# Designing a minibinder against a bacterial multi-ubiquitin domain

The surface covered by this binder was a patch of beta strands and adjoining loops on a bacterial multi-ubiquitin domain-containing protein. Isoleucines and valines lay along the strands, with polar and charged side chains around them. The binder was a helical miniprotein of 88 residues.

Target sequence: MSPEDKPSKPEKPDNPSRYEIIVNGQVQEVPSATVTFEQIVALAFPEHSSNTDLTFVITYRKAHSPKEGSLAEGGSVEVKHRGTIINVTFTRRS

Starting binder sequence: SERRTLEQLVRLLEILVDEDEVEDPLEFIREVAESMRGKVPGRKVERILEEILKELEGKDPKEQKRVIRRIIRKMREELEREEEEEEN

Folding the sequences together gives this model.
Amino acid sequence: MSPEDKPSKPEKPDNPSRYEIIVNGQVQEVPSATVTFEQIVALAFPEHSSNTDLTFVITYRKAHSPKEGSLAEGGSVEVKHRGTIINVTFTRRS
Amino acid sequence: SERRTLEQLVRLLEILVDEDEVEDPLEFIREVAESMRGKVPGRKVERILEEILKELEGKDPKEQKRVIRRIIRKMREELEREEEEEEN
């Protein structure tokens, strides 16, 4: 078994710069595997994304590494090319 | 809109069957259904998801994906029929 069994076929049939994630049950396209907290909020609740009275809670599953977890404000998640699931909710800040 | 939500659901199901990393289609659809609960309009979508979950129960992943592909075809046919009616 060769220690250089890296993918020798870098050629994907499609454009790899398009990632399809599932945000609150909605398929969304993002241009990069690195998806930020702020991007996700804007995808999930575009009309609330700049509302400082709200606290957003983000969890994710089927991501790259780590495969699942919670995403904090200012952080980002590494998503798979397709099929990463992201859940977003909000509450009012106290 | 309910139509846009159904189009999104079809796309979700297509991702499920096309990605080899989805090892448990039933779990995938449960997660999607939960994420949509109370956040999207249309009780029709919720009923469709519940029916899908019921049809997948007791089947192995290969059979589950086969069922999902059949549902995708049926949903796409319905969406195309509705589009033609609206244009006329």
């Amino acid at each position: 078994m060769s220690p250089e069994d890296k993918p020798s076929k870098p050629e994907k049939p499609d454009n790899p710069s398009r990632y399809e994630i599932i945000v609150n049950g909605q398929v969304q396209e993002v241009p990069s595997a690195t998806v930020t907290f702020e991007q996700i909020v804007a995808l999930a609740f575009p009309e609330h994304s700049s509302n400082t009275d709200l606290t957003f809670v983000i969890t994710y599953r089927k991501a790259h590494s780590p495969k699942e977890g919670s995403l904090a404000e200012g952080g980002s998640v590494e998503v798979k090319h397709r099929g990463t699931i992201i859940n977003v909710t909000f509450t009012r800040r106290s | 809109s309910e139509r846009r939500t159904l189009e999104q659901l079809v796309r979700l199901l297509e991702i499920l069957v096309d990605e080899d990393e989805v090892e448990d289609p039933l779990e995938f659809i449960r997660e999607v259904a939960e994420s949509m609960r109370g956040k999207v309009p249309g009780r029709k979508v919720e009923r469709i998801l519940e029916e899908i979950l019921k049809e997948l129960e007791g089947k192995d992943p290969k059979e589950q994906k086969r069922v999902i592909r059949r549902i995708i075809r049926k949903m796409r046919e319905e969406l195309e029929r509705e589009e033609e009616e609206e244009e006329n």

All structures and binding changes described here came from computer predictions, with no laboratory measurement. Each variant was made from the best design up to that point, called the parent, and was compared with it. Mutated positions always belong to the binder.

## Helices 1 and 2

The first variant combined R to Q at position 11 with E to V at position 21, and predicted binding was reduced. The starting design had no reliable placement on the target, and neither did this one. The mutations removed a charge each from helix 1 and the following loop, but there were no trustworthy contacts to explain the result.

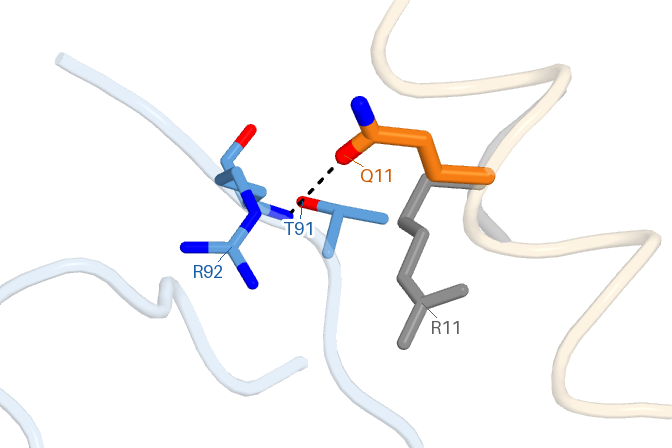
R to Q at position 11 near target T91 and R92, with the old binder overlaid on the new pose, the old side chain gray, the new one orange and target residues blue. Only one of the repeated predictions is pictured each time, with dashes for its possible hydrogen bonds; the text follows the consensus of the predictions, so the two can differ.

Q to M at position 8, in helix 1, was predicted to be damaging. Methionine offered a flexible, nonpolar chain in place of an amide that could form hydrogen bonds. The binder's position remained uncertain.

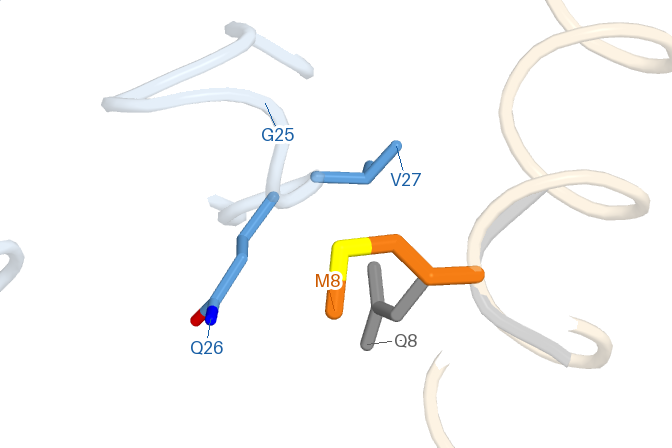
Q to M at position 8 beside target G25, Q26 and V27, with the old binder overlaid on the new pose.

Pairing I to L at position 15 with E to V at position 27 reduced predicted binding. One mutation reshaped a hydrophobic side chain in helix 1, and the other took an acid from helix 2. With no dependable model of the complex, the loss could not be traced to either.

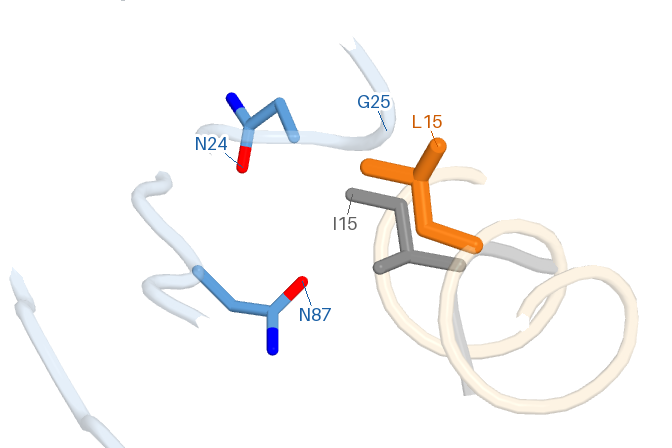
I to L at position 15 with target N24, G25 and N87, the old binder superimposed on the new pose.

Next came F to M at position 28 and S to E at position 35, which together were predicted to be damaging. Helix 2 lost an aromatic ring and gained a negative charge, and the binder still had no well-defined site.

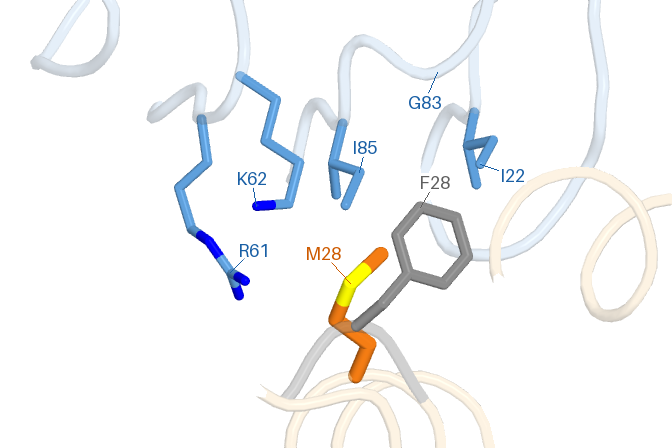
F to M at position 28 among target I22, R61, K62, G83 and I85.

With L to F at position 12, predicted binding was reduced. The larger hydrophobic side chain did not settle helix 1 on the target, so contacts again gave no explanation. None of the mutations so far was kept.

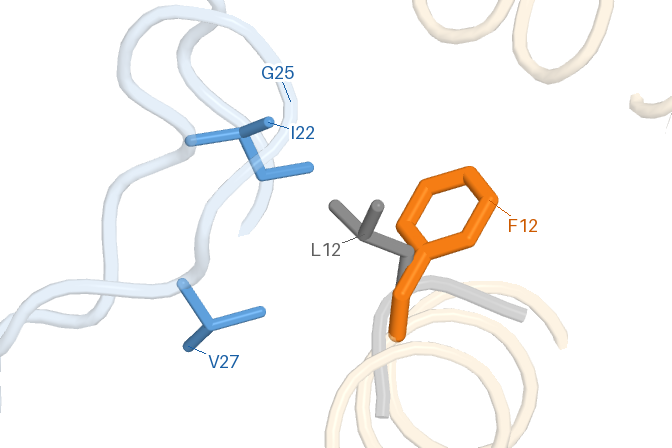
L to F at position 12 near target I22, G25 and V27.

Q to N at position 8 improved predicted binding greatly. The binder now had a credible pose, in which its N8 hydrogen-bonded to the backbone of target G25 and V27 and rested against Q26. Asparagine carries the same amide as glutamine on a chain one carbon shorter. That shorter reach probably presented the amide at a suitable distance from the target's backbone, with less flexibility to give up. This variant became the parent.

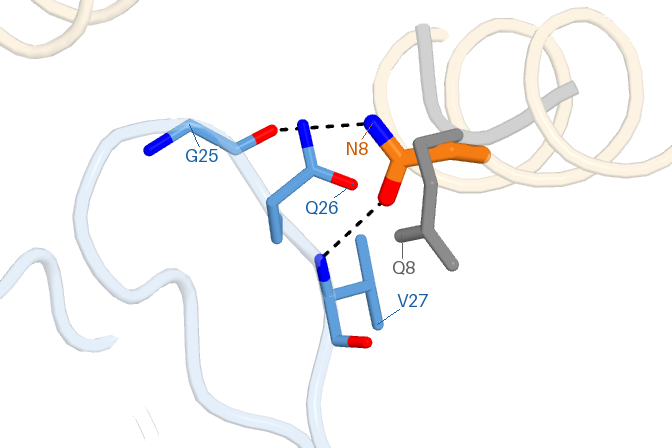
Q to N at position 8 alongside target G25, Q26 and V27.

M to G at position 36, in helix 2, was predicted to be advantageous. The methionine had pressed against target G25, whereas the glycine only grazed N24. Binder N8 gained contact with target V27 and gave up its hydrogen bond to G25. Glycine usually costs a helix some stability, but removing bulk here may have let the binder sit more comfortably against the target's loop. The mutation was carried forward.

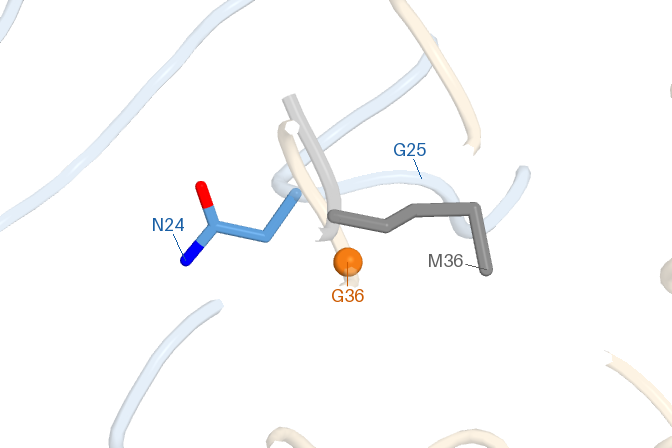
M to G at position 36 next to target N24 and G25.

## The strand around V27 and its charged surroundings

L to R at position 12, together with E to N at position 21, was predicted to be severely damaging. In the parent, binder L12 had lain against target I22 and V27, and binder E21 had formed a salt bridge with target K80. The variant could no longer be placed reliably. Putting a charge on a hydrophobic patch and removing an ion pair were both plausible causes, and this variant could not separate them.

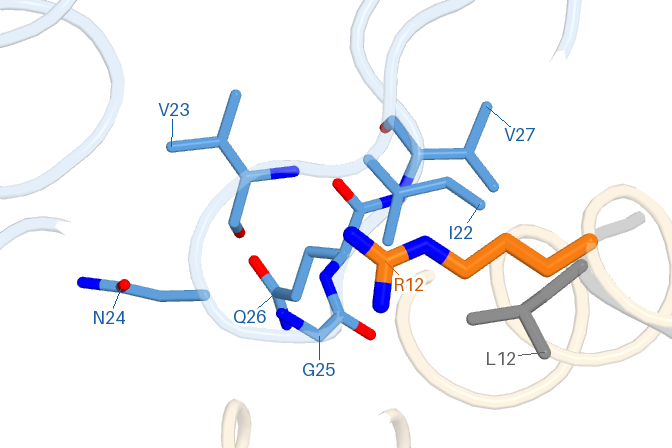
L to R at position 12 facing target residues I22 through V27, with the variant overlaid on the parent's pose.

Predicted binding fell sharply with N to D at position 8 and E to L at position 31. Binder N8 had been hydrogen-bonded to the backbone of target V27, and binder E31 had paired with target R61. No convincing pose remained. Aspartate resembles asparagine in shape but lacks its hydrogen-bond donor, and leucine cannot balance an arginine's charge, so either mutation could have been responsible.

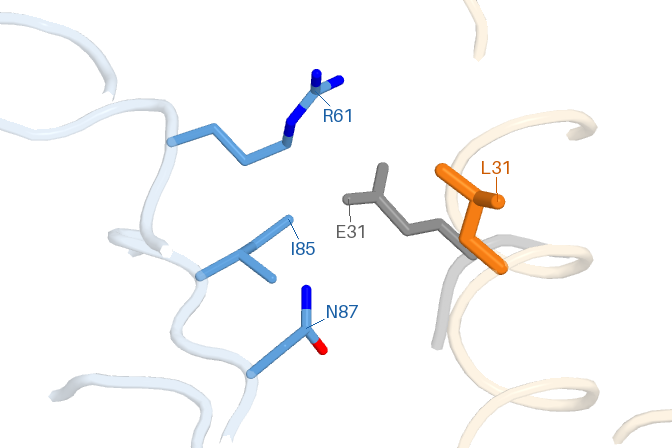
E to L at position 31 near target R61, I85 and N87, with the variant overlaid on the parent's pose.

Combining N to Q at position 8 with K to Y at position 39 greatly reduced predicted binding. The restored glutamine still hydrogen-bonded to the backbone of target V27, but lost asparagine's packing against Q26 and V27. Binder I15 also parted from target E20. In the loop after helix 2, tyrosine touched target N24 and F45 just as lysine had. Given the earlier gain from asparagine, position 8 was the likelier cause, though the tyrosine could have contributed.

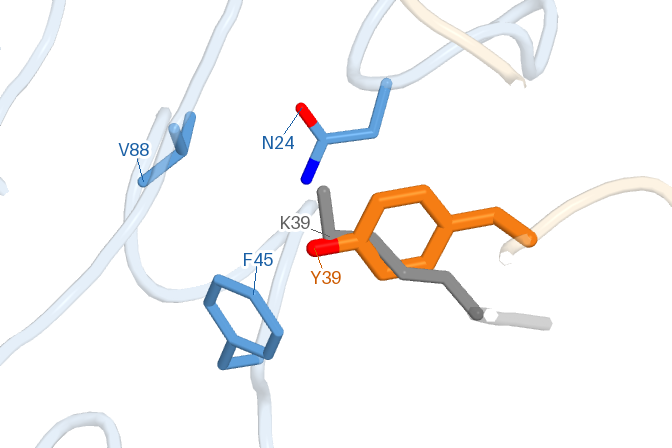
K to Y at position 39 with target N24, F45 and V88.

N to F at position 8 plus E to D at position 21 was predicted to be highly damaging, and left the binder's placement uncertain. A phenyl ring could not replace the amide's hydrogen bond to target V27. Aspartate kept the negative charge at position 21, but may have been too short to reach target K80. Their separate costs remained unknown.

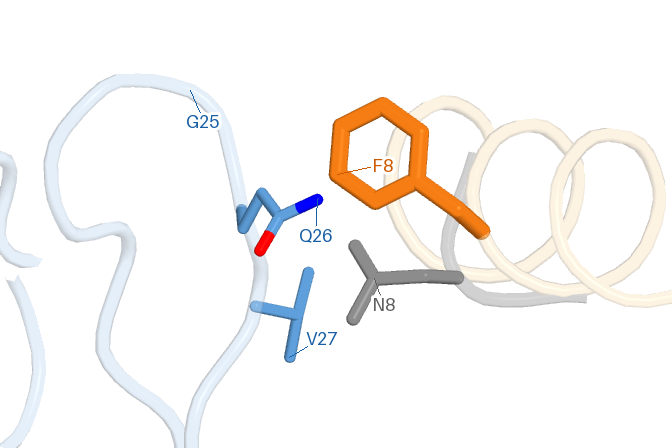
N to F at position 8 beside target G25, Q26 and V27, with the variant superimposed on the parent's pose.

On its own, E to T at position 31 reduced predicted binding. Threonine formed a hydrogen bond with target R61, where glutamate had packed against it and made a salt bridge. Binder N8 regained its bond to target G25 but lost packing on V27, and binder K39 left target N24. A short, neutral side chain appeared to be a poorer partner for the arginine than a long, acidic one.

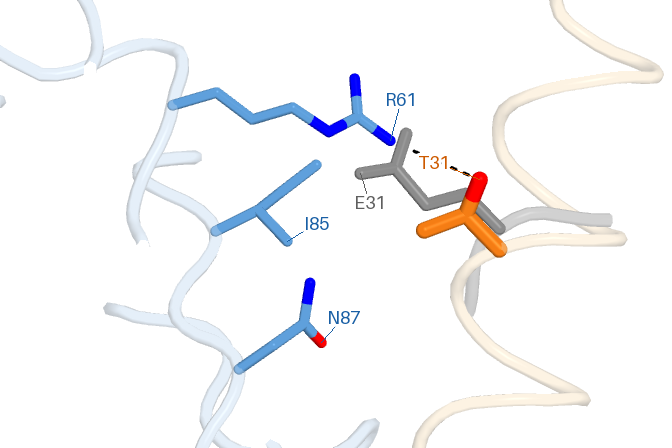
E to T at position 31 near target R61, I85 and N87.

R to I at position 11 brought a large drop in predicted binding. The arginine had formed a salt bridge with target E20 and lain against V27, despite sitting near the like charge of target R82. Isoleucine kept only the V27 contact. Binder I15 lost touch with target E20 and V27, and binder E19 no longer packed against R82.

Other contacts appeared, including a salt bridge from binder D18 to target R82 and hydrogen bonds from binder N8 and S35 to the backbone of G25, but they did not compensate. The site seemed to suit a long, positive side chain better than a short, branched hydrophobic one. The parent still carried just N8 and G36 as changes from the start.

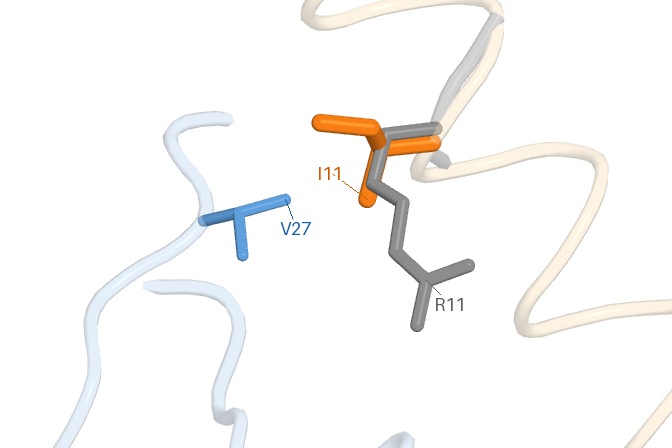
R to I at position 11 beside target V27, with the old binder overlaid on the new pose.

## The loops around G25 and G83

G to F at position 42 and E to A at position 85 were together predicted to be advantageous. The binder's loop glycine had made no consistent contact, while the new phenylalanine lay against target G25. Because a glycine in the target has no side chain, it leaves backbone exposed for a flat ring to cover. Binder position 85, in helix 4, stayed out of steady contact before and after. The ring was the more visible explanation, but neither mutation was tested alone. Both entered the parent.

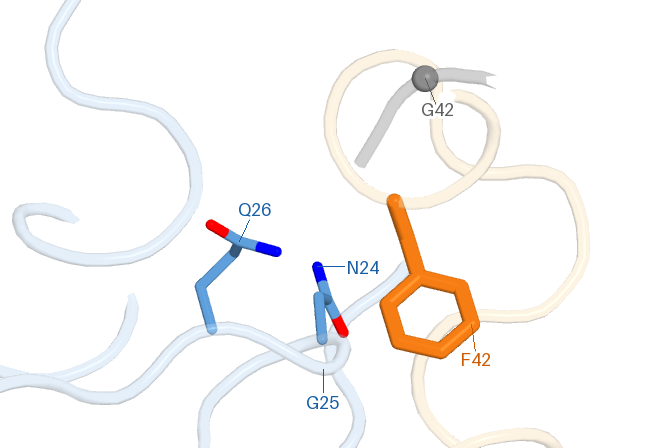
G to F at position 42 near target N24, G25 and Q26.

N to G at position 8 was predicted to be strongly damaging. The hydrogen bond to target V27 and the packing on Q26 disappeared, leaving only a glancing contact with V27. Binder I15 also lost target E20. This single mutation supported the idea that the asparagine side chain anchored helix 1, although glycine may also have loosened the helix itself.

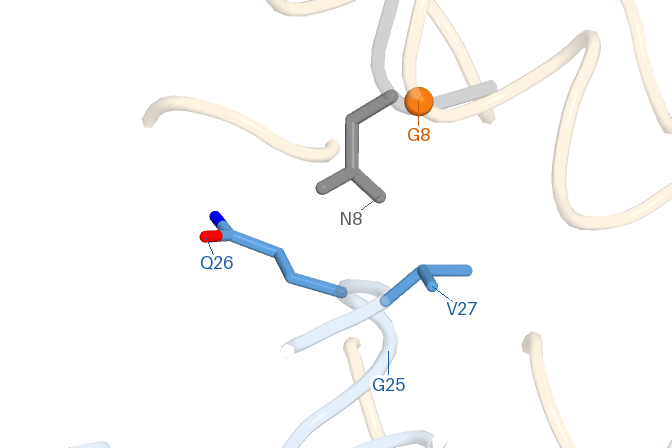
N to G at position 8 alongside target G25, Q26 and V27.

With R to K at position 11 and F to M at position 28, predicted binding was essentially unchanged. Lysine kept the contact with target V27 but made no salt bridge to E20. Methionine touched target G83, whereas phenylalanine had touched I22. Binder I15 traded target E20 for I22, binder L12 lost target V27, and binder D18 paired with target R82.

The E20 salt bridge was therefore dispensable in this combination, so its loss alone may not explain the isoleucine result. Lysine's length and charge may have sufficed, or the methionine may have offset a cost. The pair was tolerated but not kept.

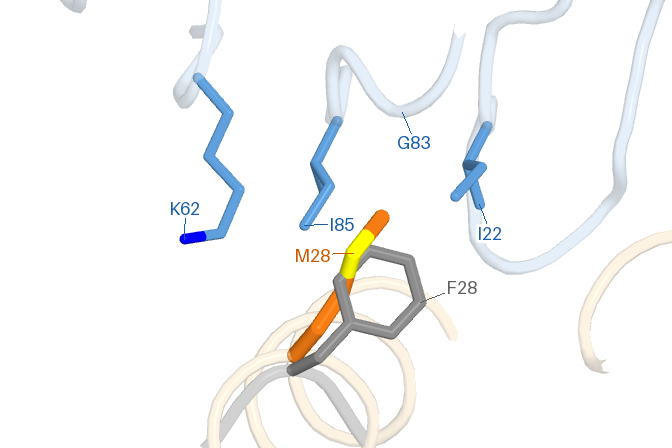
F to M at position 28 among target I22, K62, G83 and I85.

D to E at position 18, made with F to H at position 28, improved predicted binding. Neither acid at position 18 had a steady partner on the target. Histidine gave up phenylalanine's contact with target I22, settled against K62, G83 and I85, and hydrogen-bonded to the backbone of G83. Binder S35 gained a hydrogen bond to target N87, while binder L12 lost target V27. A ring able to both pack and hydrogen-bond plausibly suited this partly polar spot, though its effect was not isolated from that of E18. Both mutations were kept.

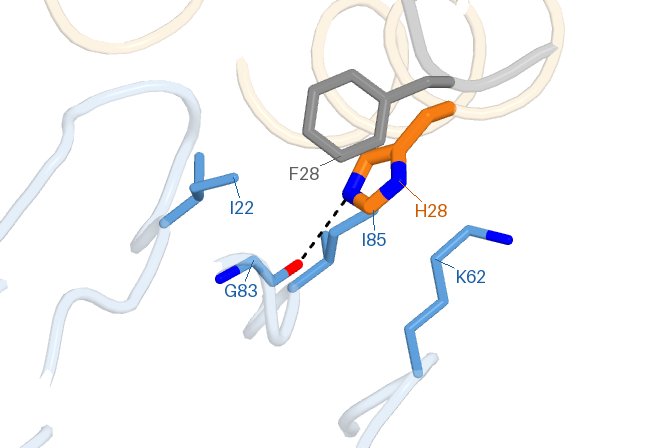
F to H at position 28 among target I22, K62, G83 and I85.

## The whole interface

That last variant was the best design overall, with a confidently modelled interface and predicted binding greatly improved over the start. It carried the new binder residues N8, E18, H28, G36, F42 and A85. The contact between binder F42 and target G25 was no longer evident in its model, which left the ring's role uncertain.

Final binder sequence: SERRTLENLVRLLEILVEEDEVEDPLEHIREVAESGRGKVPFRKVERILEEILKELEGKDPKEQKRVIRRIIRKMREELEREEEAEEN

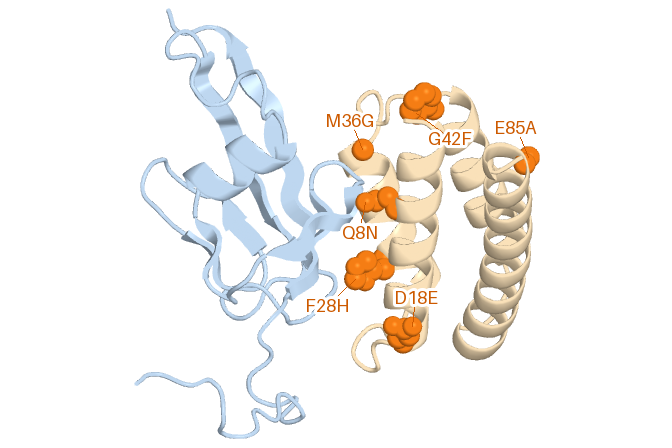
The final complex, with the target pale blue, the binder pale orange and the side chains that differ from the start shown as orange spheres.

Above all, the predictions favored a short, neutral amide at binder position 8, hydrogen-bonded to the backbone of target V27. They also favored room at position 36, near target N24 and G25. The final model covered target I22, V27 and I85 with hydrophobic side chains from binder L12, I15 and V32. On helix 2, binder H28 reached the backbone of target G83, and binder S35 bonded to target N87 and the backbone of I86.

Around this center, the favored design matched the target's charges. Binder E19, E21, E27 and E31 paired with target R82, K80, K62 and R61, respectively, and a long, basic side chain at position 11 faced target E20 and V27. The pairing with R61 had the most direct support, from a single mutation.

The predictions argued against replacing binder N8, restoring methionine at position 36, putting isoleucine at position 11, or exchanging E31 for a short, neutral residue. With less certainty, since the evidence came from paired mutations, they also discouraged a charge at position 12 and a shortened or neutralized acid at position 21.